The target was a YbaK/EbsC family protein from Edaphovirga cremea, with this sequence: MNNDSVHTKIRNLLDLHDIKYQTLHHESVGKSDEVAKARGTRLEQGAKALLCFNGEKYLLAILPANKKLDFKALAAATGGKRVSLADRGKTEEITGCVIGSIPPFTFNPCIELVVDPSILELDEIAFNAGRLDCSIVMKRIDYEKIIRKSGTRLLPITKESHDERGENGTPA

The starting design was a minibinder of 65 residues: SEEEELSSLSSTEEIKEKLFEIGKKFFRAVRKKLKKISNPKERELVEEAMTPMAFRFVTFLDRLQ

Predicted starting complex, target first:
Amino acid sequence: MNNDSVHTKIRNLLDLHDIKYQTLHHESVGKSDEVAKARGTRLEQGAKALLCFNGEKYLLAILPANKKLDFKALAAATGGKRVSLADRGKTEEITGCVIGSIPPFTFNPCIELVVDPSILELDEIAFNAGRLDCSIVMKRIDYEKIIRKSGTRLLPITKESHDERGENGTPA
Amino acid sequence: SEEEELSSLSSTEEIKEKLFEIGKKFFRAVRKKLKKISNPKERELVEEAMTPMAFRFVTFLDRLQ
Repeated sequence: MNNDSVHTKIRNLLDLHDIKYQTLHHESVGKSDEVAKARGTRLEQGAKALLCFNGEKYLLAILPANKKLDFKALAAATGGKRVSLADRGKTEEITGCVIGSIPPFTFNPCIELVVDPSILELDEIAFNAGRLDCSIVMKRIDYEKIIRKSGTRLLPITKESHDERGENGTPA
Repeated sequence: SEEEELSSLSSTEEIKEKLFEIGKKFFRAVRKKLKKISNPKERELVEEAMTPMAFRFVTFLDRLQ
């Protein structure tokens, strides 16, 4: 498995755009809260990437790490079919990344990039850059430039914190 | 010349490094010309067309192994 291929492509892509970024090396972690601690960054500036499948196509959903993906919203916005996380083995095969190291864009033209607009409210974004032990921090405005390619969709795909209203007999 | 330099390289890694430097110069030159387009919308459309080219270029370099 070529664990450095995606990482190299990410750095080359950013360098090709003359984008300034920080490379952070840390312990090998993939969970958003753990990696935020390892980086010394805020959880909400983490951009998590979730590969989803709607029965026809793969969708890479990008959202702030402190938010939850709204699968129903994603389904409704992209054709109305049910959407679920893609199979783990399939995800690693088609992204070239282990789970937790998937960056917030893709080099695979068969994957559609779907970005939650709340990403655009951040000043900087942080993400695992194709490796569990390496992250990139870059200005959000620069990230916005590189995702502004044909086929990238800005869609509200995060859900409200409805689940925080409790189950202890409170009527919905 | 860039062609002569490429033909003298002895390894795939040397070729990839040289091609990447050429790519950086190309994209910088195009960005300089884009700044001379007075219509901001037209400038943005051309810039957006270039981004898929950049993705394909870095993918091509990666696959030269």

The site lay along the target helix bearing Ser5, Lys9, Asn12, Leu13, Asp15, Leu16 and His17. It extended to Asp18, Thr106 and Phe107 in loops, and to the helical residues Ile146, Arg148, Lys149 and Ser150. Two binder helices faced it. Every structure and outcome here came from computation rather than experiment.

## Design 1

We began with two binder edits, Glu44 to Ser and Ala54 to Leu. Glu44 had formed a salt bridge with the target's Arg148, while Ala54 grazed Leu13, Leu16 and His17.

Carrying both, the binder was predicted to attach about as firmly as the start, which remained the running best. Leu54 settled against Leu16 and His17, but the salt bridge went, along with some packing elsewhere. Gains and losses may have cancelled.

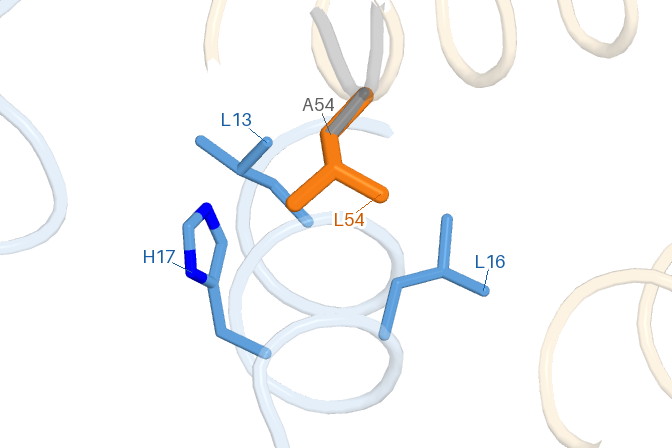
Ala54 to Leu beside Leu13, Leu16 and His17, with the old side chain gray, the new one orange and target residues blue. Each close-up shows one of several predicted models, with close polar atoms joined by dashes; a bond that most other predictions lack is treated as absent in the text.

## Design 2

Next came Phe20 to Leu, Glu48 to Lys and Thr59 to Ile. Phe20 had rested on the target's Asn12, Asp15 and Leu16, and Glu48 on Arg148. Thr59 only brushed Lys9 and Phe107.

Set against the running best, this variant had superior predicted binding and replaced it. Leu20 kept Asn12 and Leu16, Lys48 skimmed Lys149, and Ile59 packed against Phe107. The binder's Thr51 also gained a hydrogen bond to His17. A nonpolar partner plausibly suited the Phe107 ring, though no edit could be credited alone.

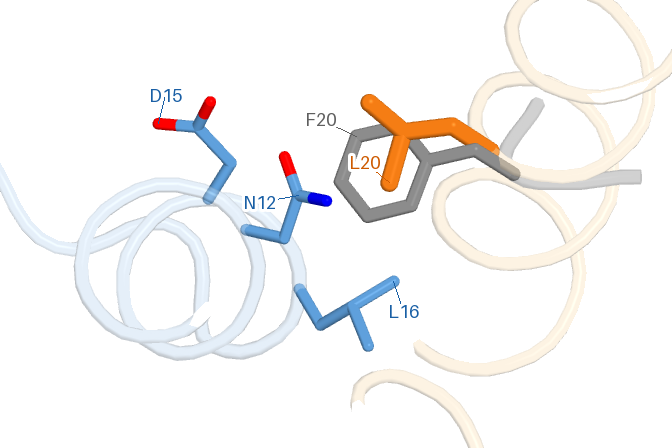
Phe20 to Leu near the target's Asn12, Asp15 and Leu16.

## Design 3

This design combined Lys24 to Arg, Phe55 to Leu and Asp62 to His. Lys24 had lain against the target's Asp15 and Leu16, and Phe55 against Leu13, Phe107 and Ile146. Asp62 had a hydrogen bond to Ser5 and a salt bridge to Lys9.

These edits were expected to weaken the complex greatly, and were dropped. No reliable binding arrangement emerged. Shrinking a hydrophobic anchor or removing the charge opposite Lys9 could each have been costly.

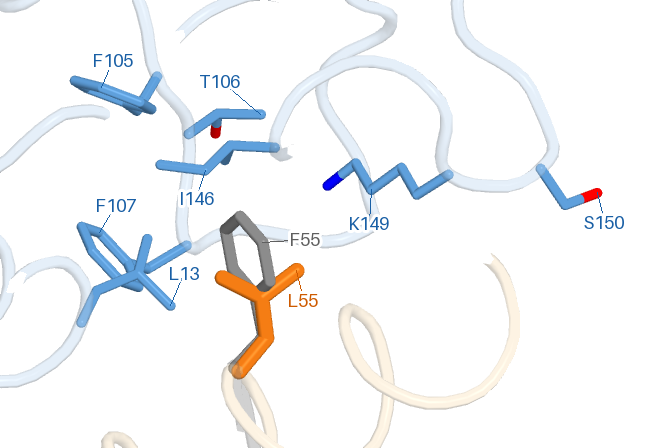
Phe55 to Leu among target residues including Leu13, Phe107 and Ile146.

## Design 4

The edits were Lys48 to Arg and Val58 to Glu. Lys48 had just reached the target's Lys149, whereas Val58 sat against Asn12, Leu13 and Phe107.

Introducing them sharply lowered the predicted affinity, so the running best stood. The binder could not be placed with confidence. Forcing a carboxylate into largely nonpolar surroundings seemed the likelier culprit.

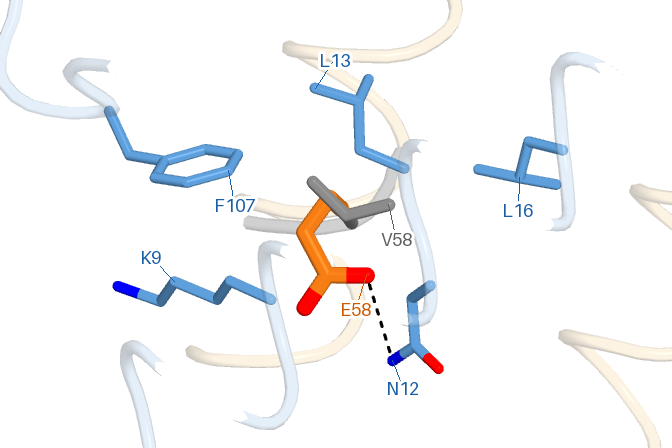
Val58 to Glu, with the target's Lys9, Asn12, Leu13, Leu16 and Phe107.

## Design 5

Then came Leu20 to Val and Lys24 to Leu. Both old residues had touched the target's Leu16, with Leu20 also on Asn12 and Lys24 on Asp15.

What we got was no real shift in predicted binding, and neither edit was kept. Leu24 preserved the lysine's contacts, suggesting that its charge was dispensable. The shorter Val20 scarcely reached Asn12 and the binder's Arg28 lost its salt bridge to Asp18, perhaps offset by Ala54 settling on Leu16.

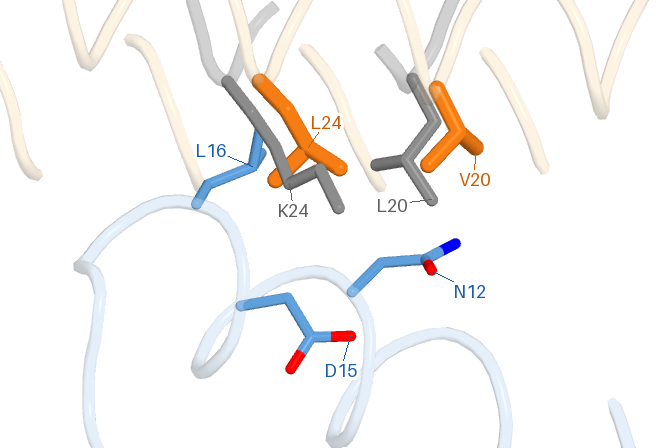
Lys24 to Leu and Leu20 to Val, facing the target's Asn12, Asp15 and Leu16.

## Design 6

This design took Lys48 to Trp and Ile59 to Tyr. Lys48 had been at the fringe of the target's Lys149, and Ile59 against Phe107.

With these aromatics, the binder was predicted to attach far less firmly, and both were discarded. Trp48 still only skimmed Lys149, and Tyr59 hardly met Phe107. The extra bulk apparently bought no packing and spoiled an existing fit.

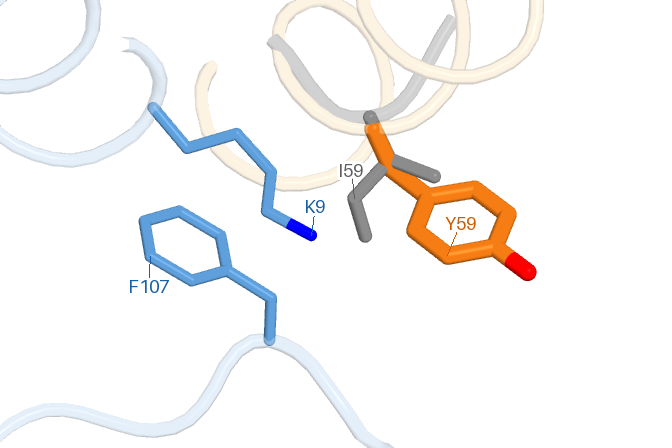
Ile59 to Tyr beside the target's Lys9 and Phe107.

## Design 7

Here Glu14 went to Lys and Ala54 to Ile. Glu14 had no lasting target contact, and Ala54 lay just within reach of Leu13, Leu16 and His17.

Predicted binding proved superior, making this the running best. Lys14 stayed clear of the target, while Ile54 packed on Leu16 and His17, although the binder's Arg31 let go of Asp18. Filling that space probably helped. Leucine had made the same contacts without a net gain, so either side-chain shape or the accompanying edits may have made the difference.

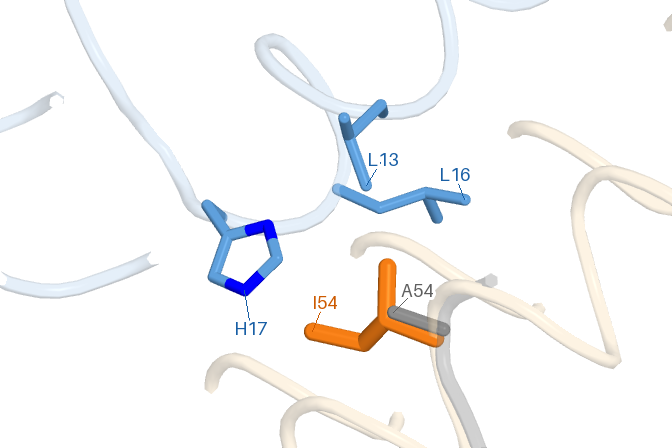
Ala54 to Ile next to the target's Leu13, Leu16 and His17.

## Design 8

The next pair was Leu6 to Glu, in a binder loop, and Lys33 to Glu, in its first helix. Neither old residue had steadily touched the target.

The pair was expected to leave the complex essentially unchanged and was not retained. Both glutamates stayed off the interface, which likely explained the indifference. Elsewhere, the binder's Glu47 gained a salt bridge to Lys149 and Thr51 lost its hydrogen bond to His17.

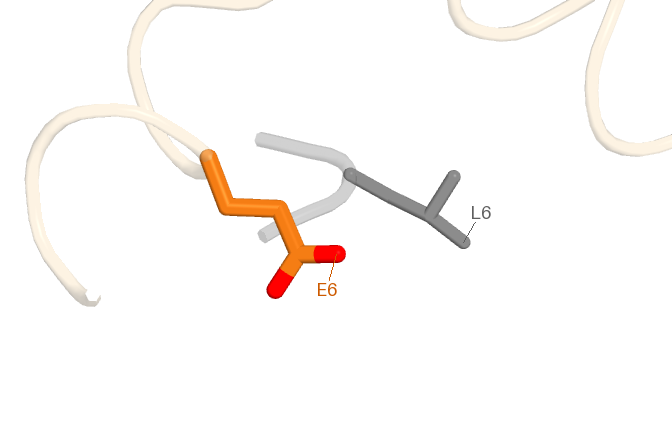
Leu6 to Glu, with the old binder laid onto the new pose and no target residue near enough to draw.

## Design 9

This design carried Glu47 to Pro, Phe55 to Trp and Val58 to Ala. Glu47 had brushed the target's Lys149. Phe55 and Val58 shared Leu13 and Phe107, with Phe55 also on Ile146 and Val58 on Lys9 and Asn12.

Introducing the three cut the predicted affinity severely, and none survived. No dependable pose was found. Proline could have disrupted the helix, tryptophan crowded the interface, or alanine left a cavity.

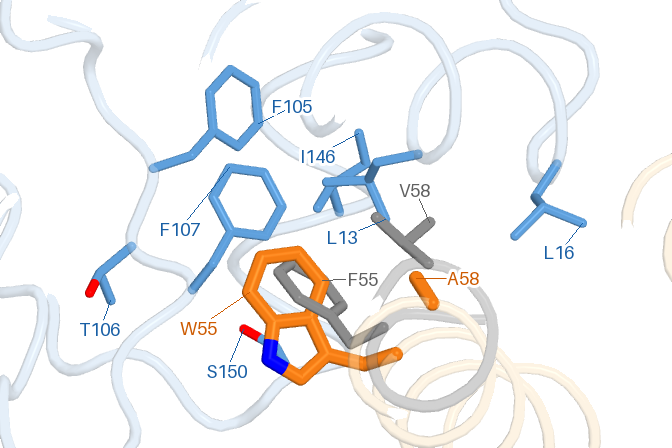
Phe55 to Trp and Val58 to Ala, with target residues including Leu13, Phe107 and Ile146.

## Design 10

Lys18 to Arg was paired with Lys33 to Glu. Neither binder lysine had a persistent target contact.

The result was no appreciable shift in predicted binding, so the running best stayed. The new side chains also made no steady contact, again suggesting that positions away from the site were tolerant.

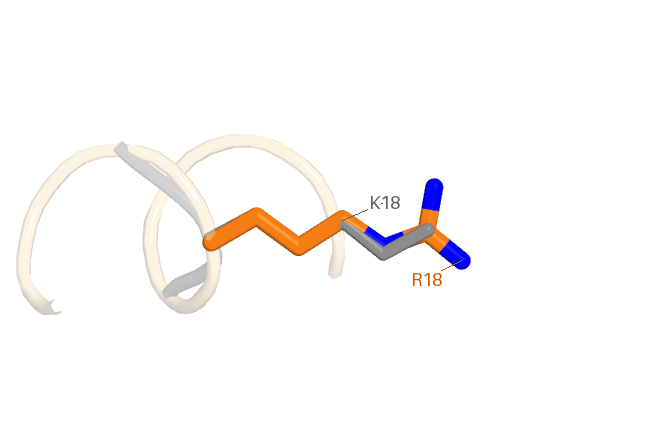
Lys18 to Arg, with no target residue close enough to show.

## Design 11

Now Ser11 went to Ala and Pro52 to Ala. Ser11 had no regular contact with the target, and Pro52 only grazed Lys149.

Carrying these alanines, the binder was predicted to attach more firmly and became the running best. Neither held a target contact, but the binder's Glu47 and Lys48 now packed on Lys149, Glu47 with a salt bridge, while Thr51 lost its hydrogen bond. That salt bridge had also appeared in designs 8 and 10 without benefit, so contacts alone did not explain the gain. Alanine may have steadied the helices, particularly in place of proline.

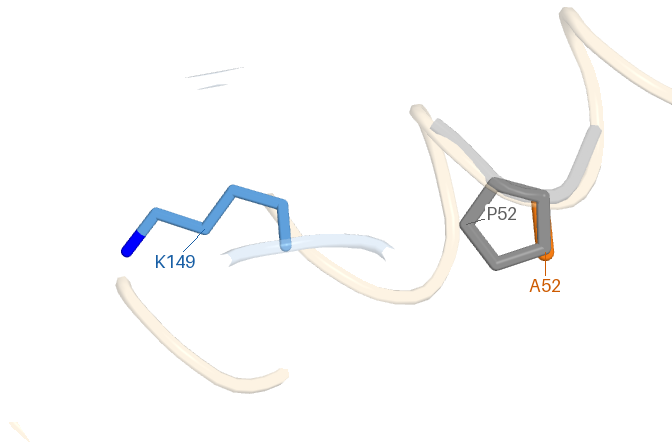
Pro52 to Ala near the target's Lys149.

## Design 12

The edits were Lys24 to Ile, Ile54 to Tyr and Ile59 to Leu. Lys24 had leaned on the target's Asp15, Ile54 on Leu16 and His17, and Ile59 on Phe107.

Against the running best, predicted binding was far inferior, and the variant was set aside. The binder shifted: Tyr54 hydrogen-bonded to the backbone of Lys9, Ile24 moved to Asn12, and Leu59 left Phe107 for Pro109. The binder's Leu20 lost its packing. Tyrosine may have been too large for the original arrangement.

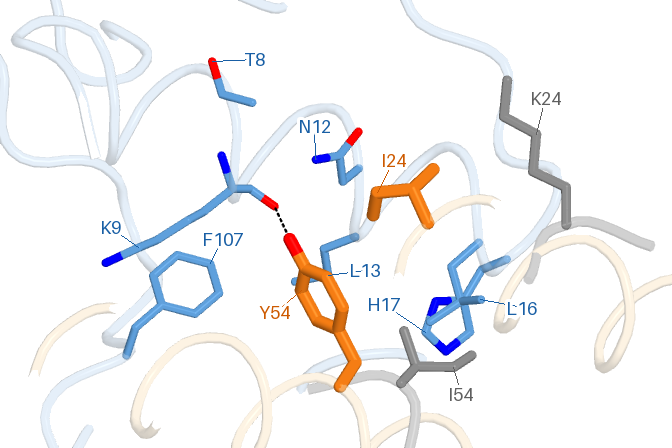
Ile54 to Tyr and Lys24 to Ile, with target residues including Lys9, Asn12, Leu16 and His17.

## Design 13

Next were Arg31 to Gln and Thr51 to Val. Arg31 had hydrogen-bonded to the backbone of the target's Leu16 and touched His17. Thr51 lay against His17 and Lys149.

These edits were expected to leave the complex about as strong, and were not adopted. Gln31 bonded to the backbone of His17 instead, and Val51 kept threonine's partners while adding Ser150. Each seemed an adequate stand-in.

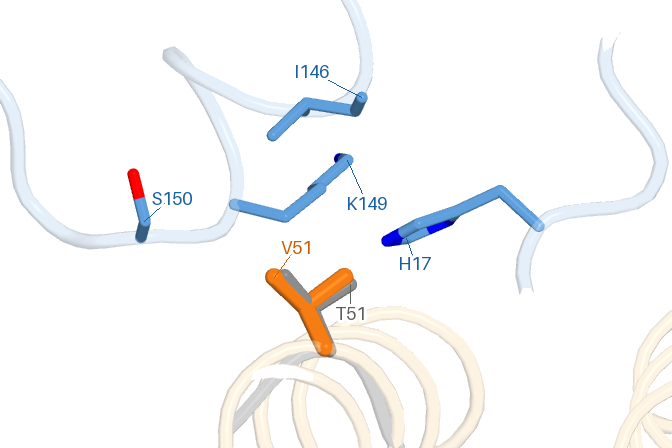
Thr51 to Val among the target's His17, Ile146, Lys149 and Ser150.

## Design 14

This design combined Thr51 to Gln, Val58 to Leu and Leu61 to Ala. Thr51 had contacted the target's His17 and Lys149, and Val58 had met Lys9, Asn12, Leu13 and Phe107. Leu61 skimmed Asn12.

Introducing them greatly lowered the predicted affinity, and they were rejected. Gln51 made only glancing contacts and Ala61 no steady ones. Leu58 traded Lys9 and Phe107 for Leu16, and the binder's Ile59 also lost Phe107. Longer side chains at 51 and 58 may have pried the surfaces apart.

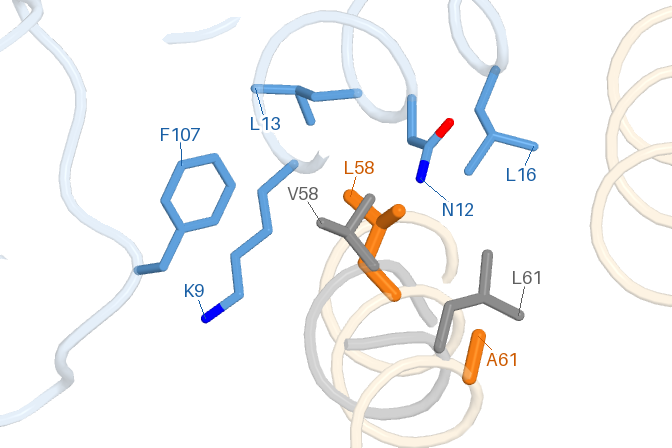
Val58 to Leu and Leu61 to Ala, with the target's Lys9, Asn12, Leu13, Leu16 and Phe107.

## Design 15

Here Thr51 went to Ser and Ile59 to Val. Thr51 had rested on the target's His17 and Lys149, and Ile59 on Phe107.

This gave no clear shift in predicted binding, and the running best held. Ser51 retained Lys149 but not His17, and Val59 still packed on Phe107. Both positions apparently tolerated slight trimming.

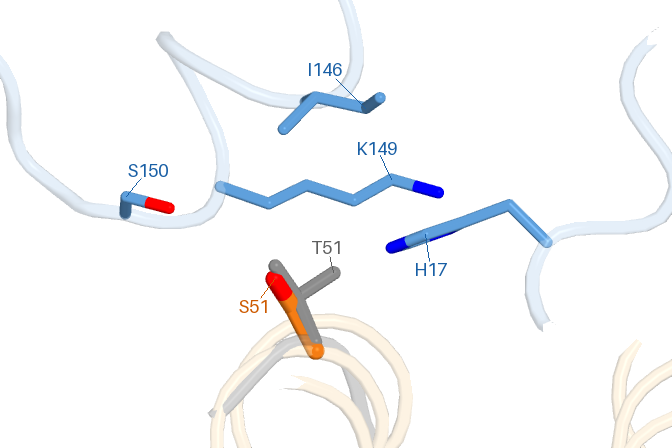
Thr51 to Ser near the target's His17, Ile146, Lys149 and Ser150.

## Design 16

The edits were Glu44 to Phe and Leu61 to Ile. The old residues had lightly touched the target's Lys149 and Asn12, respectively.

Carrying both, the binder was predicted to attach about as firmly, and neither was kept. Phe44 only brushed Arg148 and Lys149, Ile61 grazed Asn12, and the binder's Phe27 slipped off Leu16. The edited positions were probably too peripheral to matter much.

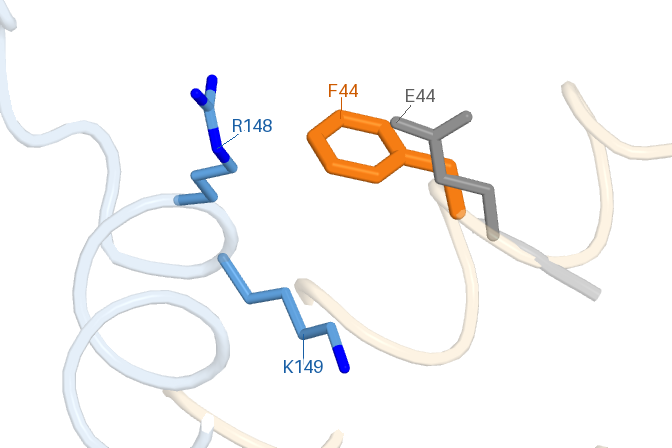
Glu44 to Phe beside the target's Arg148 and Lys149.

## What the target wanted

The overall best was design 11: SEEEELSSLSATEKIKEKLLEIGKKFFRAVRKKLKKISNPKERELVEKAMTAMIFRFVIFLDRLQ

It carried Ser11 to Ala, Glu14 to Lys, Phe20 to Leu, Glu48 to Lys, Pro52 to Ala, Ala54 to Ile and Thr59 to Ile. Its modelled interface was confident, and its predicted binding far better than at the start.

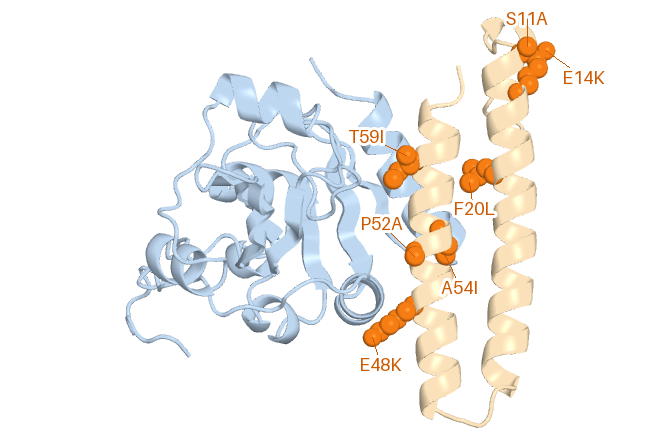
The final complex, with the target pale blue, the binder pale orange and side chains that differ from the start as orange spheres.

The predictions favored a closely fitted hydrophobic center. The binder's Phe55 and Val58 covered the target's Leu13 and Phe107, and every design that altered either fared far worse, though always with other edits present. Position 59 suited isoleucine or valine against Phe107. Position 54 suited a branched aliphatic residue against Leu16 and His17, with Leu20, Phe27 and Phe57 also gathered on Leu16. Position 51 accepted small side chains, whether threonine, valine or serine.

Around that center, the favored design paired the binder's Asp62 with Ser5 and Lys9, Arg28 with Asp18, and Glu47 with Lys149, while arginine or glutamine at 31 could bond to the target's backbone. It also had alanine rather than proline at 52. The predictions argued against tyrosine at 54 or 59, against charge or a change of size at 58, and against resizing Phe55.